Minibinder variants against a Pseudomonas GNAT family N-acetyltransferase

Target, a GNAT family N-acetyltransferase from Pseudomonas: MRLYTPDTNDYPEMSEVWERSVRATHDFLPDAYIIRLKGLLTQYLDSVTLFCTRDEQLKITGFAGVNKNRLDILFIDPNHRGKKLGTQLLTHAIEHFDIRELDVNEQNTQALGFYLRHGFEVFSRSEVDGLGQPYPMLRMRLPRRN

Starting binder: MRRRRREEEARELFREIFRVISELRASPPGSEEYREKKRELERLFRREEEMEERGDITDESVKDFMSEFMSHLLYLQI

The predicted pose of the binder on its target:
């Protein structure tokens, strides 16, 4: 599967993928707030190195963002689940960007399971998140290979 | 110290927004608590917009909030 490097012209399409993902998992959020967060997303995308998957029509189906050796974001369009796109993006991040660390909310057991299956281990736990809220965060790392 | 104070105010607002989102997620749909938390979130959203229009929201505070928001509210679908 080929990975692509999006540019700023792709940001609106990436924002649509993000919105579909948020609405599929957080349908309790008010519509206006999802739209506000979508606007904030574009500022954030400039802060990470991005890569994405595309379908046969070259529409973006998932994307990831890395910063140095850390995986900062990973999103899959909910309409393209079950196609191992998360595995493709994560494998590319590890092999091409040498990512070794990430943070995951302890309550996000699906994501935690995914990273554990790909060889990441928990090495630290914080009782609070980066905003100081009482949501424990797990720091995970990929051990060195032999 | 004016820049440092603005950053702190923006971070406090984003922490409140995140707290209310989390409480809303935990509230039964249709309950009075759910409706109250939705109204509270809408008020906080208006405050964020007003602060942004005044130039009080810093790029660093947005990046920090979105980074944390991404790790909390969204997760990979396999």
């Amino acid at each position: 599967m080929r990975l692509y490097t999006p540019d700023t012209n792709d940001y609106p399409e990436m924002s649509e993928v993000w919105e579909r993902s948020v609405r599929a998992t957080h349908d309790f959020l008010p519509d206006a707030y999802i739209i506000r967060l979508k606007g904030l997303l574009t500022q954030y995308l400039d802060s990470v190195t991005l890569f994405c998957t595309r379908d046969e029509q070259l529409k973006i189906t998932g994307f990831a963002g890395v910063n140095k050796n850390r995986l900062d974001i990973l999103f899959i369009d909910p309409n393209h689940r079950g196609k191992k796109l998360g595995t493709q993006l994560l494998t590319h991040a590890i092999e091409h960007f040498d990512i070794r660390e990430l943070d995951v909310n302890e309550q996000n057991t699906q994501a935690l399971g995914f990273y554990l299956r790909h060889g990441f281990e928990v090495f630290s736990r914080s009782e609070v998140d980066g905003l100081g809220q009482p949501y424990p965060m797990l720091r995970m790392r990929l051990p060195r290979r032999n | 110290m004016r820049r440092r104070r603005r950053e702190e105010e923006a971070r406090e607002l984003f922490r409140e927004i995140f707290r209310v989102i989390s409480e809303l997620r935990a509230s039964p749909p249709g309950s009075e608590e759910y409706r109250e938390k939705k109204r509270e979130l809408e008020r906080l959203f208006r405050r964020e917009e007003e602060m942004e229009e005044r130039g009080d929201i810093t790029d660093e505070s947005v990046k920090d909030f979105m980074s944390e928001f991404m790790s909390h509210l969204l997760y990979l679908q396999i």

All structures and outcomes here are computed, not measured by experiment.

1. F18Y/F45D/M70K alters one residue in each binder helix. The starting design, the first parent, has no reliable pose, so their contacts are unknown. The variant is annotated as lowering predicted affinity. It has no reliable pose either, leaving the drop unexplained.

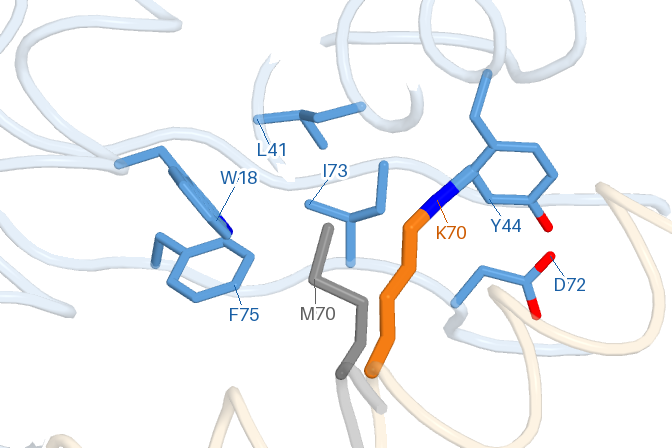
M70K near target W18, L41 and Y44, with the old side chain gray, the new one orange and target residues blue. The close-ups each come from a single predicted structure, whose polar contacts are dashed; a bond that most other predictions lack is treated as absent in the text.

2. H72Y replaces a helix 3 histidine with no assignable contacts. The call is that predicted binding is about flat. The placement stays uncertain, and the parent is kept.

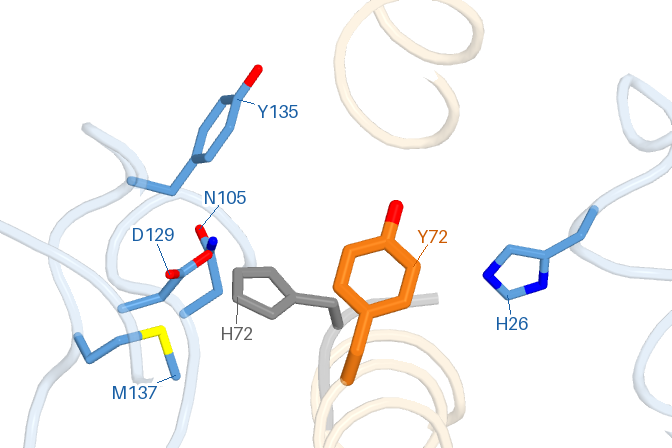
H72Y near target H26, N105 and Y135.

3. F45Y/F65Y/L74A adds hydroxyls in helices 2 and 3 and trims a helix 3 leucine, all without known partners. Were the binder to take these on, the expected result would be a loss of binding. No dependable pose emerges to show why.

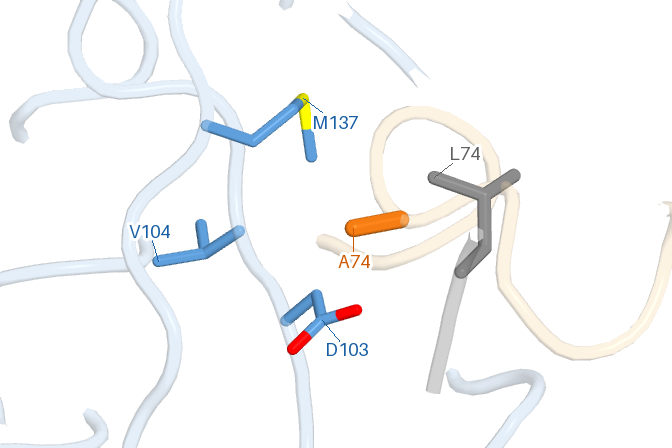
L74A near target D103, V104 and M137, with the old binder laid onto the new pose.

4. Y34E/F45L/D64M/F69I changes two residues each in helices 2 and 3, again with no established contacts. It yields a binder predicted to be roughly equivalent to the parent. The pose remains unresolved, and the starting design stays.

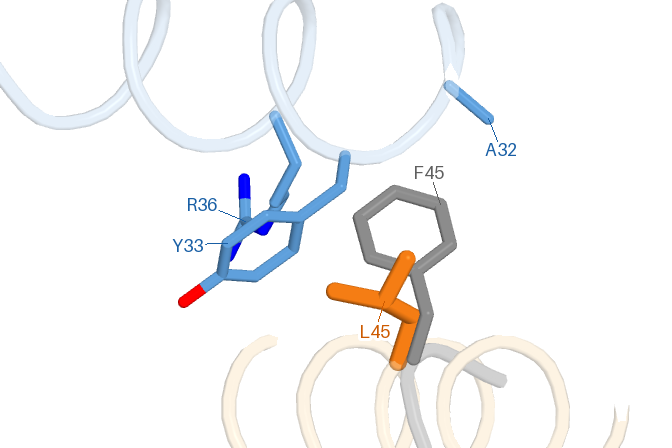
F45L near target A32, Y33 and R36.

5. R25D/F69L/Y75K/I78Q spans helix 1, helix 3 and the tail of the still unplaced parent. This binder is predicted to engage the target far more tightly and becomes the parent. A credible pose appears: D25 hydrogen-bonds to target H26, and L69 packs against target L37. K75 only grazes target D103 and M137, and Q78 target T25 and R81. A polar anchor and a better-fitting nonpolar residue may settle the binder, but no change can be credited alone.

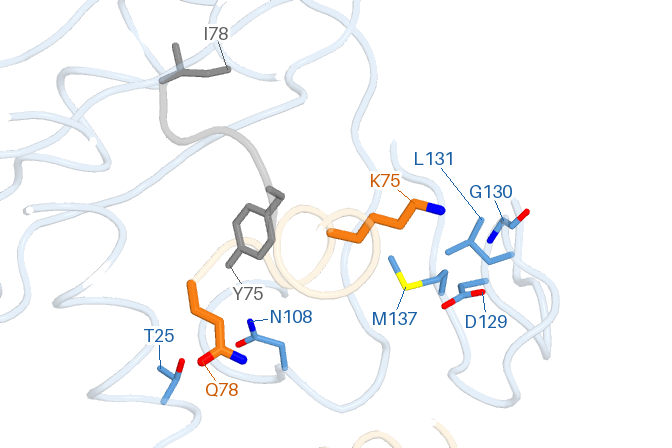
Y75K/I78Q near target T25, N108 and M137, with the old binder laid onto the new pose.

6. L76M replaces a helix 3 leucine that only brushes target N108. The variant is annotated as enhancing predicted affinity and is carried forward. M76 packs against target N105 and N108, with a backbone hydrogen bond to the latter. Binder K75 also gains packing on target M137 and a backbone hydrogen bond to target N108. The flexible, unbranched methionine probably reaches along this polar loop better than leucine.

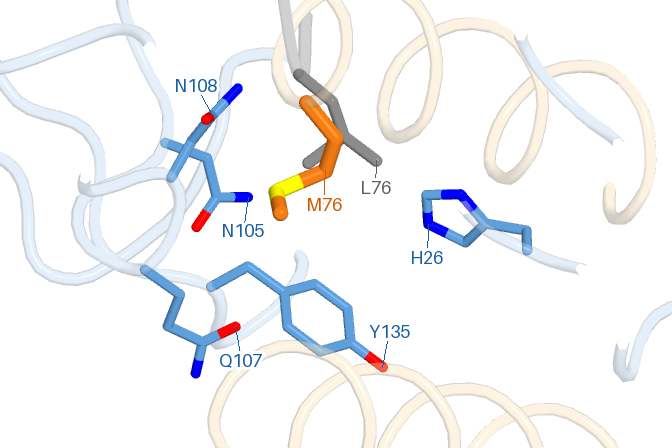
L76M near target H26, N105 and N108.

7. In I17V/E68D/L74F/M76K, the old I17 grazes target Y33, E68 lies against target L131, L74 against target Y44 and F75, and M76 against target N105 and N108. The call is that predicted binding is sharply down. The pose shifts, F74 moves to target L71, I73 and L74, and K76 to target H26. V17 packs on target Y33 and D68 keeps its partner, but binder K38 loses its salt bridge to target D27. Extra bulk at 74 or charge at 76 may unseat helix 3.

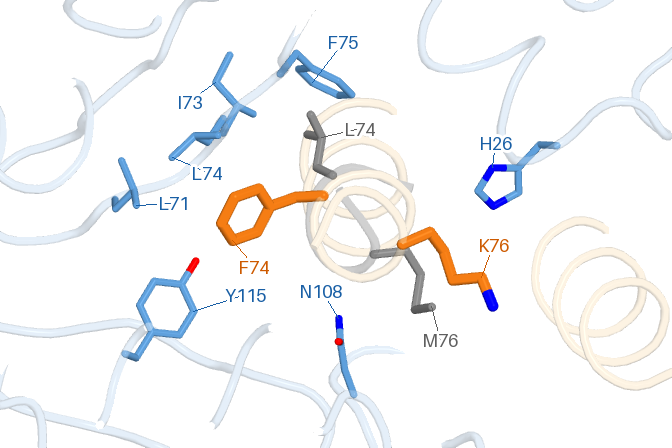
L74F/M76K near target H26, L71, I73 and L74.

8. V62T alters a helix 3 valine that rests against target R36. Taking it on would bring a predicted loss of binding. T62 hardly reaches that arginine, and despite gains elsewhere, binder K75 and M76 lose contacts with target M137, N105 and N108. A hydroxyl in place of a methyl probably makes a poorer partner for the arginine's hydrocarbon stem.

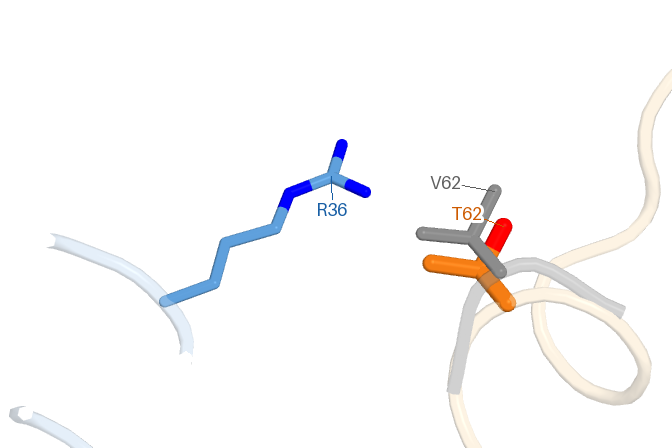
V62T beside target R36.

9. S67V/H72S/Q77T/Q78F covers helix 3 and the tail. S67 and Q78 make only glancing contacts, H72 hydrogen-bonds to target N105, and Q77 bonds to target S21 and T25 while packing on target F75. The changes yield a much looser binder in the model. V67 gains a backbone hydrogen bond to target Y44, and F78 packs on target I76 and F114. However, S72 has no lasting contact and T77 keeps only the packing, so lost polar bonds may outweigh the gains.

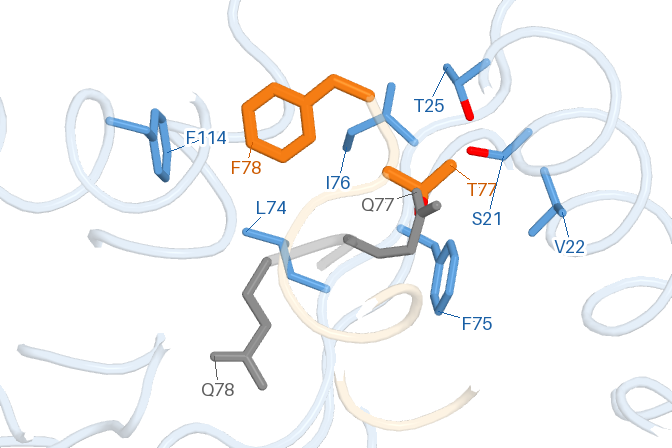
Q77T/Q78F near target S21, T25, F75, I76 and F114.

10. L41I/F45H/V62I/M76I replaces four packing residues: L41 on target F28, F45 on target P30 and Y33, V62 on target R36, and M76 on target N105 and N108. This binder is expected to engage far less tightly than the parent. The pose shifts, with I41, H45 and I62 sliding to other partners and I76 holding none. The bonds from binder D25 and K38 to target H26 and D27 disappear. Isoleucine's branching near the backbone may fit poorly, though no change is isolated.

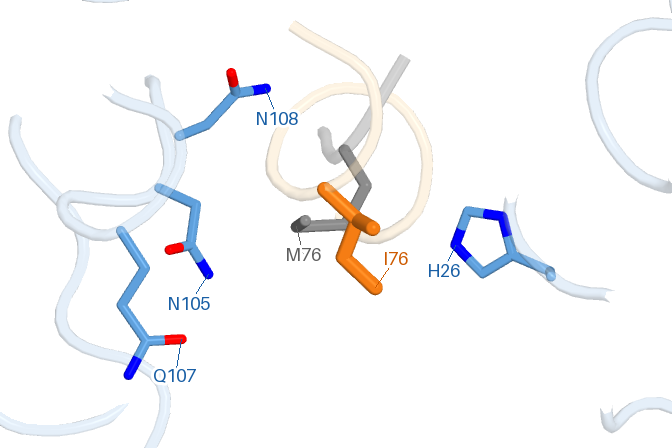
M76I near target H26, N105 and N108.

11. I21V/F65A/Q77E involves I21, which lies on target F28, F65, on target Y33, and Q77, bonded to target S21 and T25. The variant is annotated as strongly lowering predicted affinity. It has no trustworthy pose. Shrinking two side chains that cover target aromatics is a plausible cause, as is the new tail charge.

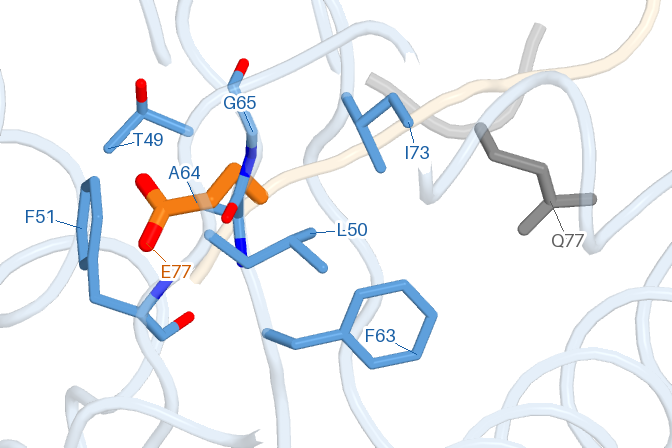
Q77E near target F51, F63 and I73, with the variant laid onto the parent's pose.

12. In R19L/S67T/E68D/Q77L, the old R19 skims target Y135, S67 skims target L40 and Y44, E68 packs on target L131, and Q77 bonds to target S21 and T25. The call is that computed binding is far down. The first three positions change little in their contacts, while L77 moves to target V22 and H26. Binder V62 and M70 lose packing on target R36 and Y44, respectively. Leucine cannot make glutamine's side-chain hydrogen bonds, which may contribute.

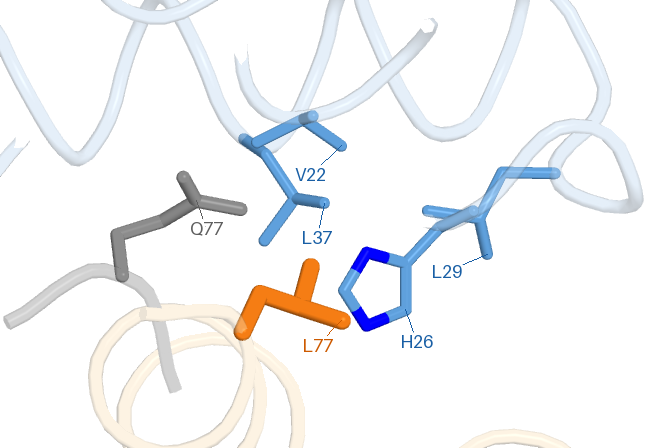
Q77L near target V22, H26 and L29, with the old binder laid onto the new pose.

13. L24M/E52I/M76K/Q78D alters L24 on target F28, E52 in a salt bridge with target R36, M76 on target N105 and N108, and the loosely placed Q78. Adopting these would mean a large predicted loss of binding. M24 keeps its partner, but I52 has none, K76 again turns to target H26, and D78 makes little contact. The bridge from binder K38 to target D27 also breaks. Losing both ion pairs and the methionine contacts probably accounts for much of the drop.

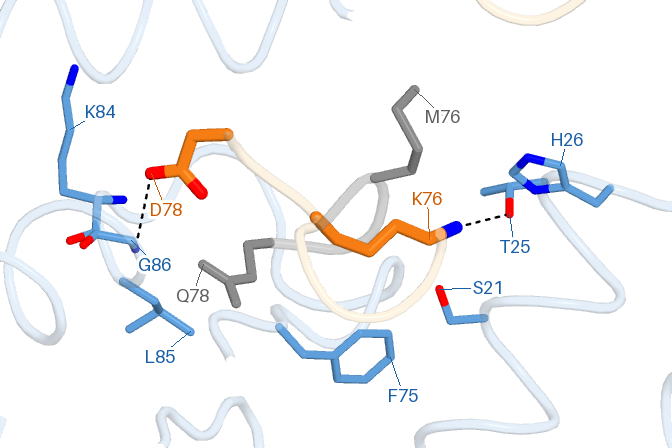
M76K/Q78D near target T25, H26 and F75, with the old binder laid onto the new pose.

14. M66Q replaces a helix 3 methionine nestled among target Y33, R36 and L37. It yields a binder predicted to be looser than the parent. Q66 packs on target Y33 and L40 instead. Some contacts form elsewhere, but binder K38, E48 and V62 lose their links to target D27, Y33 and R36, respectively. The two side chains are similar in length, so the amide's polarity is the likely mismatch for this largely nonpolar patch.

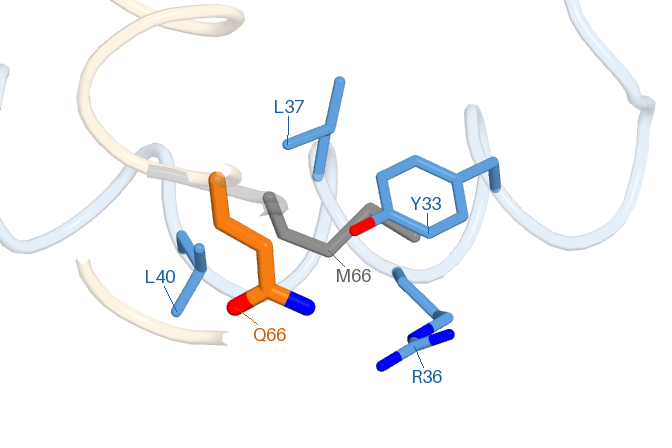
M66Q near target Y33, R36, L37 and L40.

15. I21T/M70F/K75E changes I21 on target F28, M70 among target W18, L37, L41 and Y44, and K75, which packs on target D103 and M137. This binder is modelled as engaging far less tightly than the parent, and no reliable pose remains. Threonine offers less nonpolar surface, a rigid ring may crowd the methionine's pocket, and glutamate could repel target D103. These possibilities cannot be separated.

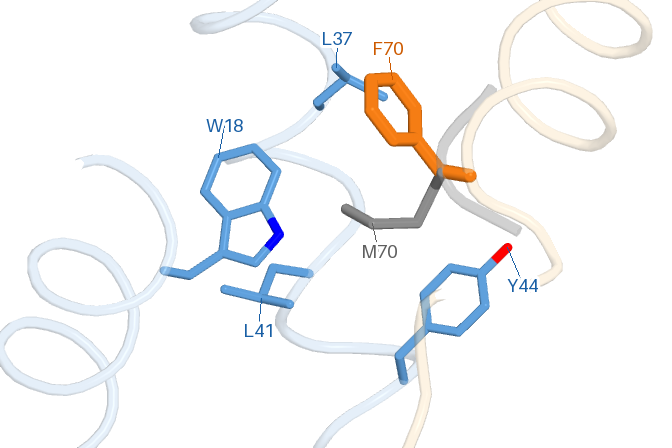
M70F near target W18, L37, L41 and Y44, with the variant laid onto the parent's pose.

16. In I17F/E52Q/K75I, the old I17 grazes target Y33, E52 pairs with target R36, and K75 lies against target D103 and M137. The variant is annotated as greatly lowering predicted affinity. It cannot be placed with confidence. Removing two charges that sit near opposite target charges may matter, as may the added bulk at 17.

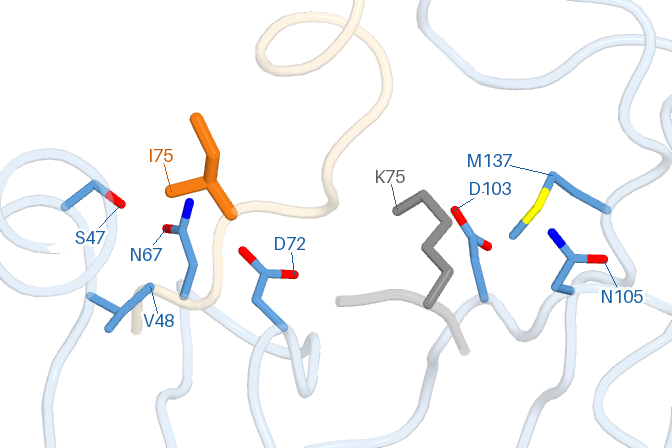
K75I near target D103, N105 and M137, with the variant laid onto the parent's pose.

17. R19Y/F45D/E68Y/L73F alters R19 near target Y135, F45 on target P30 and Y33, E68 on target L131, and L73 on target H26. The call is that predicted binding is steeply down. No dependable pose is found. Aspartate would poorly replace a ring on a nonpolar surface, and three new aromatics could crowd the interface, but neither explanation is isolated.

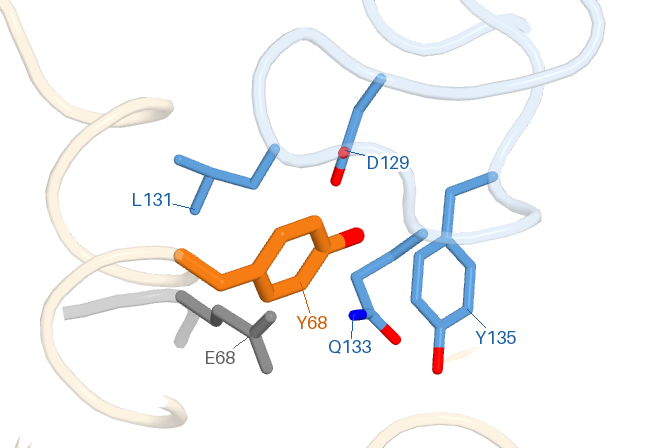
E68Y near target D129, L131 and Y135, with the variant laid onto the parent's pose.

18. I21M/V62M/H72Y changes I21 on target F28, V62 on target R36, and H72, hydrogen-bonded to target N105. Were the binder to take these on, the expected result would be an improvement in binding, so they are kept. Both methionines retain the old partners, while Y72 packs on target Y135 and makes a backbone hydrogen bond to target N105. Binder F45 gains packing on target F28 and L29, though binder K75 loses its bond to target N108. Longer side chains probably fill the interface better. H72Y alone is neutral in the unplaced starting design, so any benefit from it may depend on the other changes.

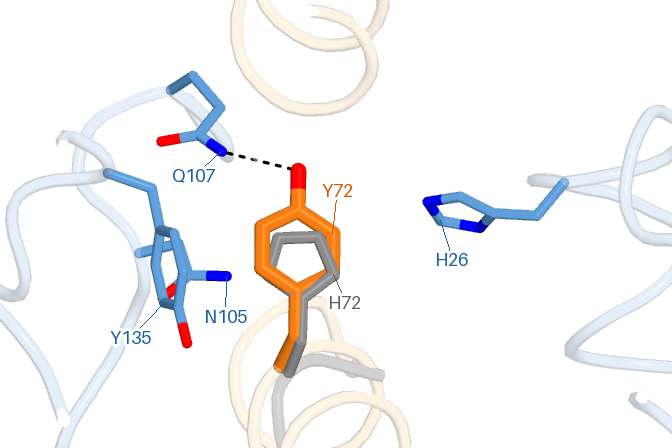
H72Y near target H26, N105 and Y135.

Variant 18 is the best overall, with a confident modelled interface and far better predicted binding than the start. It carries I21M/R25D/V62M/F69L/H72Y/Y75K/L76M/I78Q.

Final binder: MRRRRREEEARELFREIFRVMSELDASPPGSEEYREKKRELERLFRREEEMEERGDITDESMKDFMSELMSYLLKMQQ

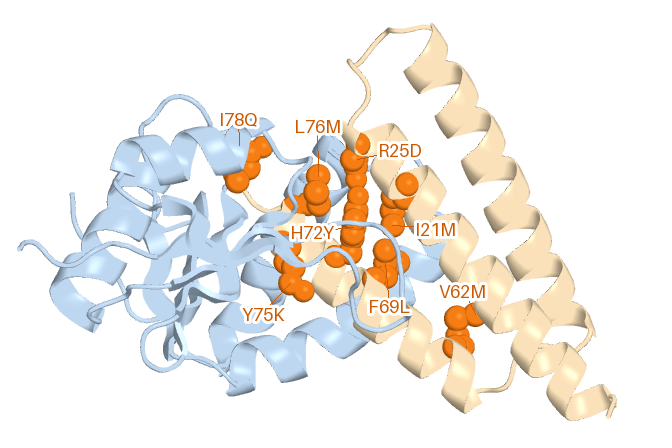
The final complex, with the target pale blue, the binder pale orange and side chains that differ from the start as orange spheres.

The predictions favor a nonpolar core built around helix 3. Binder F65, M66 and L69 cover the target's Y33 and L37 patch, M70 sits among target W18, L37, L41 and Y44, and L74 meets target Y44 and F75. Binder M21, L24, L41 and F45 surround target F28, while F18 and Y72 lie against target Y135. Around this core, the models favor complementary polar groups: binder D25 for target H26, K38 for target D27, E52 for target R36, and K75 near target D103. They also favor methionine at binder 76, along target N105 and N108, and a hydrogen-bonding glutamine at 77.

Single changes give the clearest predictions: methionine beats leucine at binder 76, and polar replacements at 62 and 66 are best avoided. Combined changes suggest, less certainly, avoiding smaller residues at 21 and 65, bulky rings at 70 and 74, lysine or isoleucine at 76, and loss of the charges at 52 and 75 or the glutamine at 77.